A binder for this site on Selenoprotein O from Arachnia propionica faces a mixed chemical problem. Acidic and basic side chains lie among aromatic rings, so the binder must cover nonpolar surface while giving nearby charges either a partner or access to water. We follow a helical minibinder of 94 residues through a series of substitutions. Every structure here is computed, and every statement about binding is inferred from those models, with nothing measured.

The target sequence is: MSTAMHFPDDIRRILSGAGWSPNRRVDASAWEAVAAAEEWEVVKPARSFLSRFAGLTITWPAPDGSDREVLLGIGRELEDPSRYEEVVGARLTPVGLGFNRHHTFFIGADGAMYGAFDGDLVRWGTDTVAGLTVVLRNGRPVPLAGF

The starting binder is: SRIEEIARKAVESADDEEEYLRYLEELRREAEAVEDPERKRLSMAVLKRARRYIRIYRAYRDPNFPGLPGTKEKLPAKLEDAKEDFEEVLEEIR

Folding the sequences together gives this model.
């Protein structure tokens, strides 16, 4: 139990609104089966993330007042990680979709959160708490590569 | 060919999420069933390029895609590139 995640209060309220709690645990086997079918490696930090977050739809307001959402879990429509692994220098697991289902989120073997759309690769945070905090605060990720 | 036929149906269905996903699944099964290693490699490339083309098309058509800085401006060029790459691999598999 030494892996408790500490989110800022504003982020915790958003997550709670989506049904998340610090004690949430889910059986991720169905999502991991999709990864296996797609030949995507499920890295250890991603398995940990999925056990806490898979199956959630998180909604929050964009700066312009529109609703944003992320869908967490592994589905066939997520982007393949292989081209991004060379840039990142770590194996990546696709773990969700955001920005109207166009942006794929990844968790790396290094524990960081990344995201991409067709070659435009960013780092959202150096761990999942930092990454989700930037995403849900409508913050800017660190650009890593782009076409 | 069967691979080309399914791939074109997937791309033509890009506006219908359930439909294009169904065609992509059919395409994957057909490509995996190919026994000749070179033709299998090309068939899997068709699948990859069809997926990419559809992803970019759907983003291009979505007025509500917020994008990341710079991404929206690149969508017309990305779409043309994806189309060319898709047509190129279909030429190769013939």
């Amino acid at each position: 139990m030494s892996t408790a995640m500490h989110f800022p209060d504003d982020i915790r309220r958003i997550l709670s609104g989506a049904g998340w709690s610090p004690n949430r645990r889910v059986d991720a086997s169905a999502w991991e089966a999709v990864a296996a079918a797609e030949e995507w490696e499920v890295v250890k930090p991603a398995r940990s993330f999925l056990s806490r977050f898979a199956g959630l739809t998180i909604t929050w307001p964009a700066p312009d007042g529109s609703d944003r959402e992320v869908l967490l879990g592994i589905g066939r429509e997520l982007e393949d990680p292989s081209r991004y692994e060379e840039v990142v220098g770590a194996r990546l697991t696709p773990v969700g979709l955001g920005f109207n289902r166009h942006h794929t989120f990844f968790i790396g073997a290094d524990g960081a959160m990344y995201g991409a759309f067709d070659g435009d690769l960013v780092r959202w945070g150096t761990d999942t708490v930092a990454g989700l905090t930037v995403v849900l605060r409508n913050g800017r990720p660190v650009p890593l590569a782009g076409f | 060919s069967r691979i080309e036929e399914i791939a074109r149906k997937a791309v033509e269905s890009a506006d219908d999420e359930e439909e294009y996903l169904r065609y992509l699944e059919e395409l994957r099964r057909e490509a995996e069933a190919v026994e000749d290693p070179e033709r299998k490699r090309l068939s899997m490339a068709v699948l990859k390029r069809a997926r990419r083309y559809i992803r970019i098309y759907r983003a291009y058509r979505d007025p509500n895609f917020p994008g990341l800085p710079g991404t929206k401006e690149k969508l017309p060029a990305k779409l043309e590139d994806a189309k060319e790459d898709f047509e190129e691999v279909l030429e190769e598999i013939r």

Each mutant is compared with the baseline, the best design so far, which at first is the starting binder. Substitutions always refer to the binder.

R52H with F65L yields a binder predicted to grip the target far less firmly than the baseline. In helix 3, R52 forms a salt bridge with target D118, whereas histidine offers a hydrogen bond. Loop residue 65 rests against target H102 as either side chain. Elsewhere, the salt bridges from binder E25 and R51 to target R76 and E38 disappear. Neither substitution can be blamed alone.

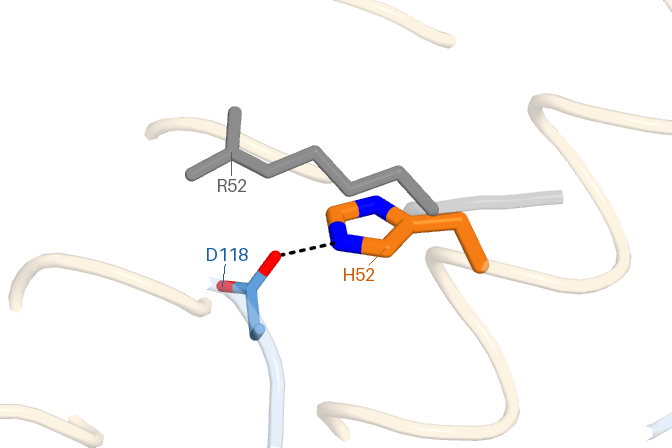
R52H is shown by target D118, with the old side chain in gray, the new one in orange and the target in blue. Throughout, dashed lines are the polar contacts of just the one model drawn; a bond that most other predictions lack is treated as absent in the text.

Provided E17K is present, the binder's hold is expected to stay about the same. This helix 2 glutamate lies near target E77, a like charge, but lysine ends up near target R101, also a like charge. One repulsion seems to replace another, and the baseline stands.

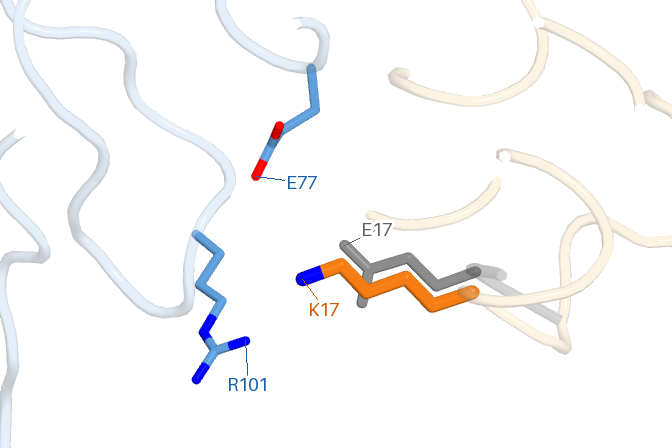
E17K is shown with target E77 and R101.

The F65H and K74R mutant is thought to be about as able to bind as the baseline. H65 loses steady contact with the target. In helix 4, R74 keeps the salt bridge to target D120 and adds a hydrogen bond to the backbone of G146. The effects may be small or may cancel, and neither substitution is kept.

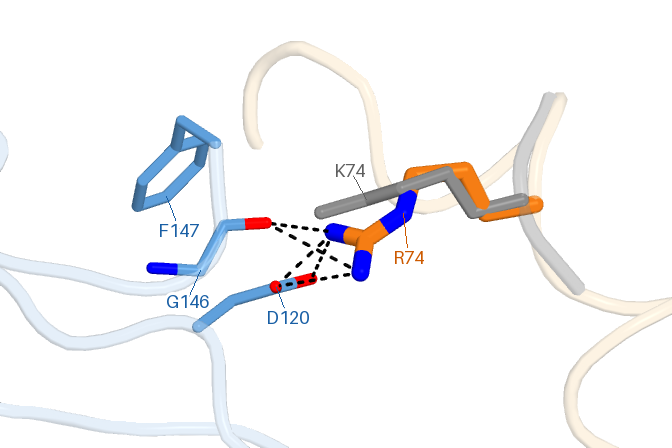
K74R is shown with target D120, G146 and F147.

For A59E, the predicted binding outlook is strongly negative. A59, in helix 3, sits against the rings of target H102 and F117. Glutamate retains these contacts and even hydrogen-bonds to H102, but binder E25 loses its salt bridge with target R76. A longer, charged side chain probably fits poorly where a methyl group sat.

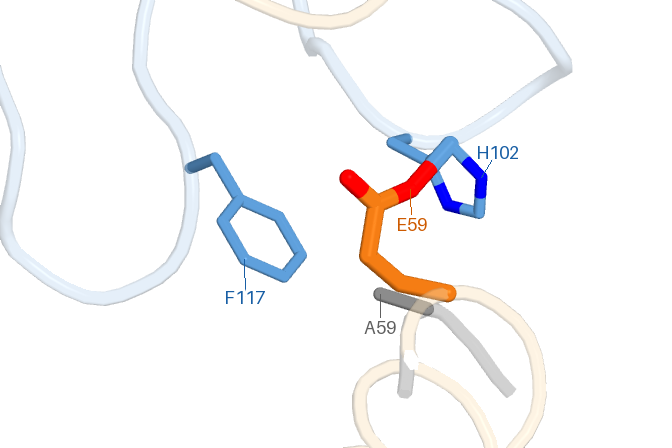
A59E is shown with target H102 and F117.

Once R55F is introduced, the binder is predicted to bind much more loosely. R55, in helix 3, lies against target E79 and F117, while phenylalanine touches only E79. Arginine's flexible chain and positive tip plausibly suit a spot between a ring and an acid better than a rigid, neutral ring does.

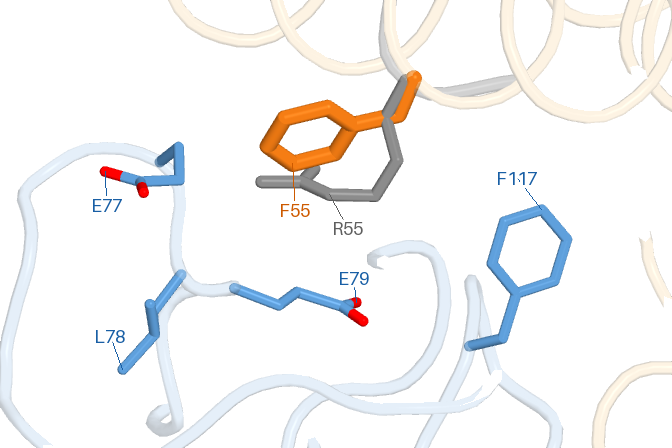
R55F is shown with target E77, L78, E79 and F117.

E17K with P66N yields a binder predicted to grip more firmly, and this mutant becomes the baseline. K17 now forms a salt bridge with target E77, though it remains near R101. Loop residue 66 contacts target F99 both before and after, and binder R51 gains a hydrogen bond to the backbone of target R76. Since E17K alone changes little, the gain may come from P66N or from the combination. Replacing proline could let the loop settle differently, but P66N is not tested alone.

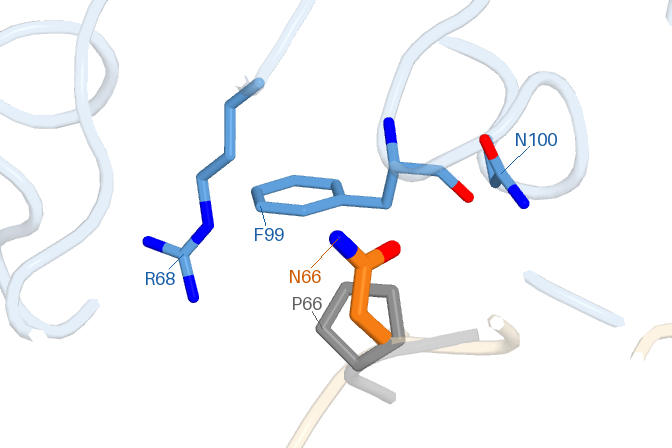
P66N is shown with target R68, F99 and N100.

Provided I56M and A59R are both present, the modelled hold loosens greatly. In helix 3, M56 adds target F117 to the D118 contact made by isoleucine, and R59 adds hydrogen bonds to target H102. However, binder R55 leaves F117, T71 loses its hydrogen bond to target D120, and K17 loses its bridge to E77. Crowding at position 59 would agree with A59E, although I56M may contribute.

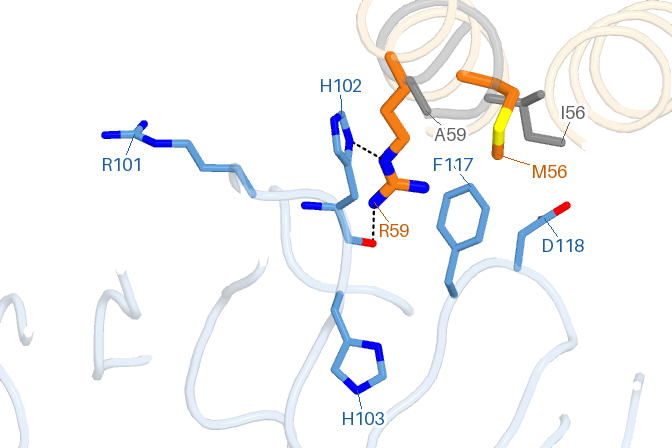
A59R and I56M are shown with target R101, H102, H103, F117 and D118.

The Y20R mutant is thought to be better able to bind, and it becomes the baseline, carrying E17K and P66N with it. Y20, in helix 2, only grazes target E77. Arginine forms a salt bridge with it, taking over from K17, and binder L21 also settles against E77. The likely advantage is a positive group better placed to meet this acid.

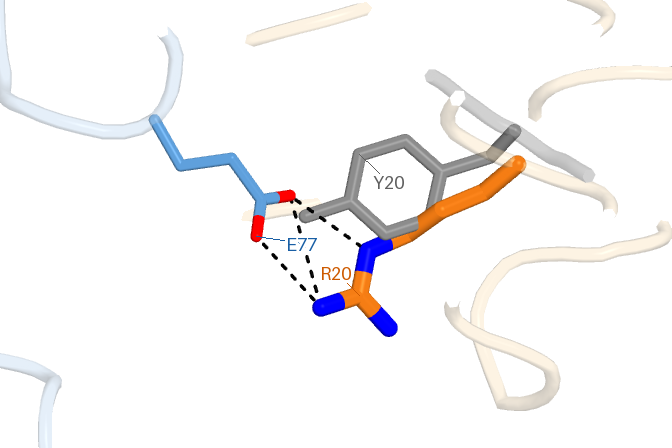
Y20R is shown with target E77.

For D62T, the predicted outlook is negative. Loop residue D62 hydrogen-bonds to target N100 and H102. Threonine keeps the bond to H102 but merely leans on N100, which suggests that aspartate's branched carboxylate serves the two partners better than a hydroxyl can.

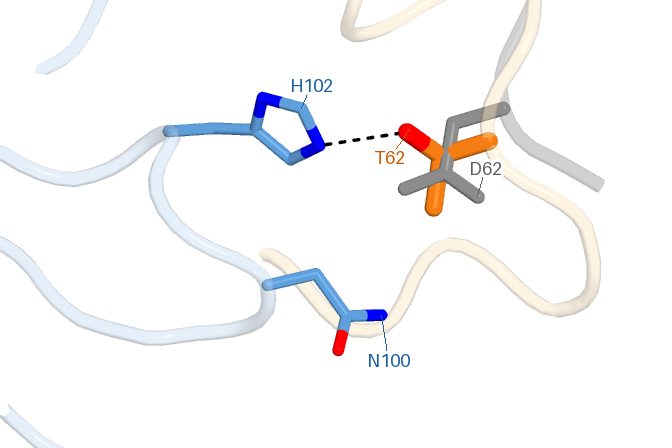
D62T is shown with target N100 and H102.

Once T71V is introduced, the binder is expected to bind about as before. T71, in helix 4, touches target F117 and hydrogen-bonds to D120. Valine, similar in shape but without the hydroxyl, nestles against F117, D120 and F147. Added packing may offset the lost bond, and the baseline keeps threonine.

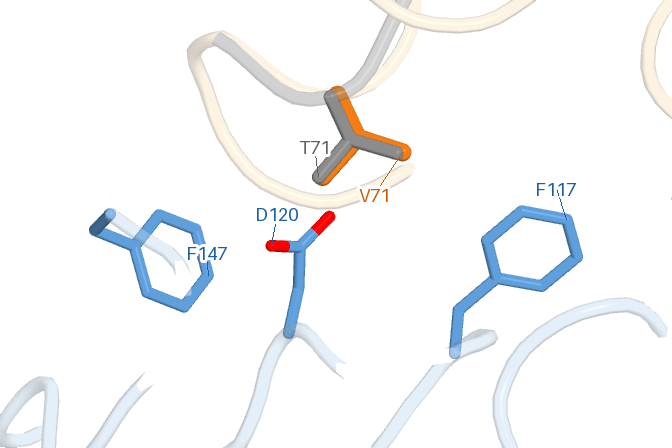
T71V is shown with target F117, D120 and F147.

R52F with D62E yields a binder predicted to grip far less firmly. F52 touches target D118 without a salt bridge, and E62, one carbon longer than aspartate, scarcely contacts N100 and H102. The whole binder shifts, and helix 2 loses its salt bridges to target E77 and R76. The disruption at position 62 echoes D62T, but the two substitutions cannot be separated here.

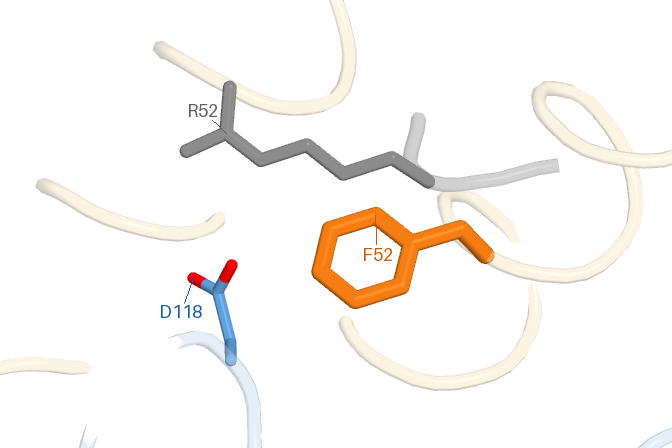
R52F is shown with target D118.

Provided R52I is present, the predicted hold stays about level, so the baseline is unchanged. Isoleucine barely reaches target D118, giving up the salt bridge but also removing a positive charge near target R83. Binder R55 gains a hydrogen bond to the backbone of target L78. The bridge from R52 therefore appears dispensable, and its loss alone is unlikely to explain the mutants containing R52H or R52F.

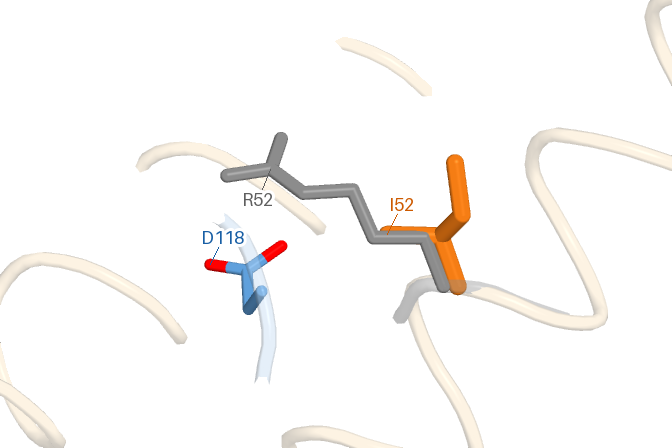
R52I is shown with target D118.

The P69N mutant is thought to bind about as well as the baseline and is not kept. This loop proline just brushes target F147, while asparagine lies against it. Meanwhile, binder L68 loses contact with target H103, so the loop may simply be trading contacts.

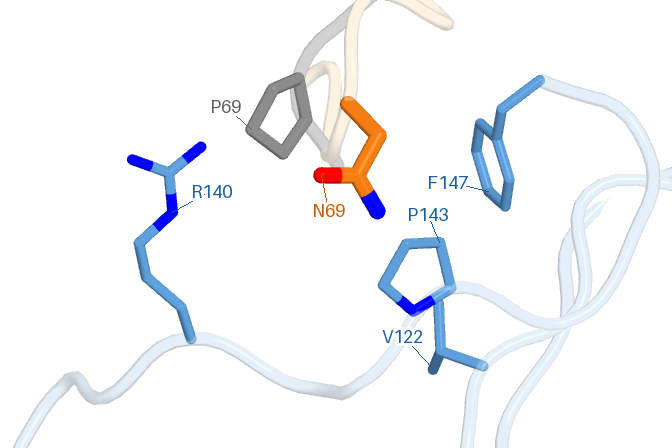
P69N is shown with target V122, R140, P143 and F147.

For I6L, the predicted outlook is neutral, and the baseline stands. Neither side chain at this helix 1 position makes steady contact with the target, so exchanging these nonpolar isomers has little apparent effect.

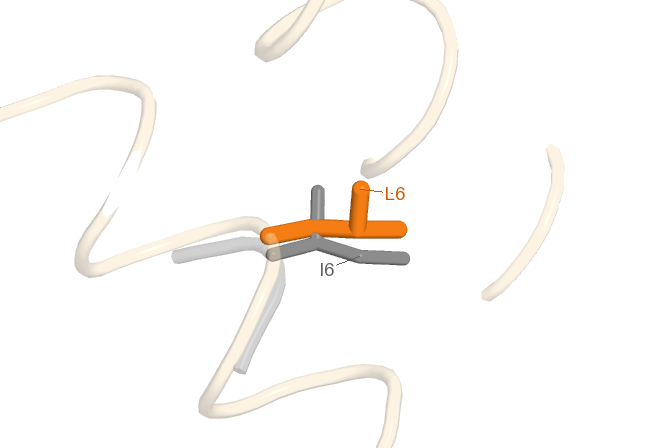
I6L is shown with no target residue close enough to draw.

Once A59L is introduced, the binder is predicted to bind much more loosely. Leucine still touches target H102 and F117, but binder R20 and L21 lose their contacts with target E77, despite new contacts elsewhere. Leucine is uncharged, so size is the simplest explanation shared by all the substitutions at position 59. Extra bulk here seems to unseat other parts of the interface.

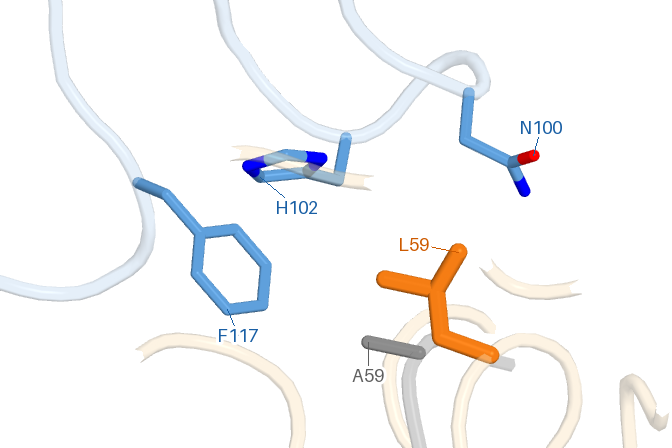
A59L is shown with target N100, H102 and F117.

I93V yields a binder expected to grip about as firmly as the baseline, and it is not kept. Near the end of helix 4, neither isoleucine nor the smaller valine contacts the target steadily.

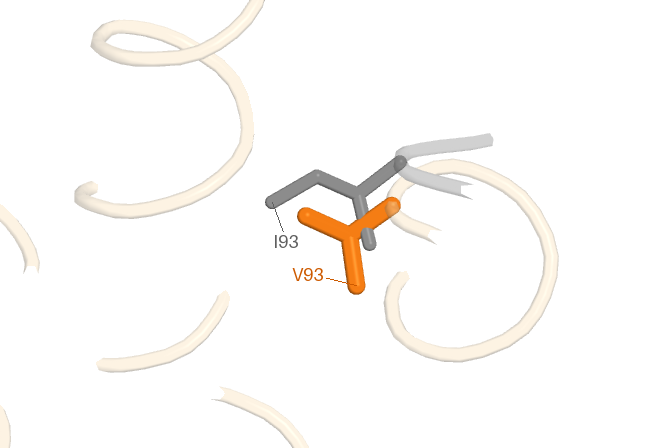
I93V is shown with no target residue close enough to draw.

The best design carries E17K, Y20R and P66N. It is predicted to bind better than the starting binder, and its interface is modelled with confidence.

Its sequence is: SRIEEIARKAVESADDKEERLRYLEELRREAEAVEDPERKRLSMAVLKRARRYIRIYRAYRDPNFNGLPGTKEKLPAKLEDAKEDFEEVLEEIR

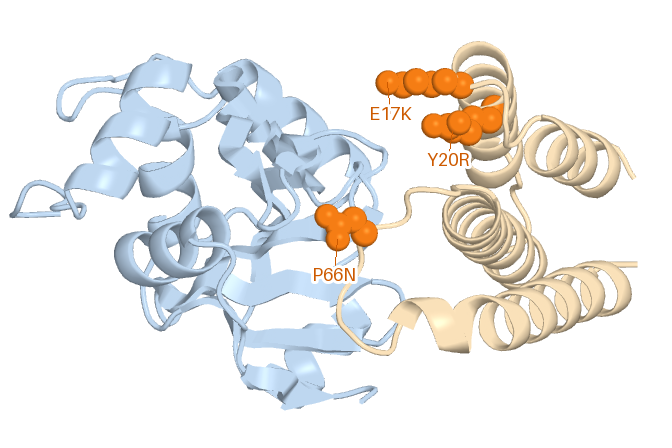
The whole final complex is shown with the target in pale blue, the binder in pale orange and the side chains that differ from the start as orange spheres.

What does this target want? At the aromatic patch formed by target H102 and F117, the predictions favor a small side chain, alanine, at binder position 59, with arginine at 55 and aspartate at 62 to hydrogen-bond to target N100 and H102. They favor arginine at 20, facing target E77, in a design that also has K17 and N66. Binder E25 and R51 pair with target R76 and E38, K74 and K78 meet the acids D120 and D118, and L68 and L75 supply nonpolar packing, although the need for these is not tested individually. Positions 52, 69 and 71 tolerate some change, as do 6 and 93 away from the interface.

The predictions disfavor bulk at 59, phenylalanine at 55 and threonine at 62, and they counsel caution with a ring at 52 or glutamate at 62, each tried only alongside another substitution. Above all, they favor side chains that leave the rest of the interface seated, since a new local bond can come at the cost of contacts elsewhere.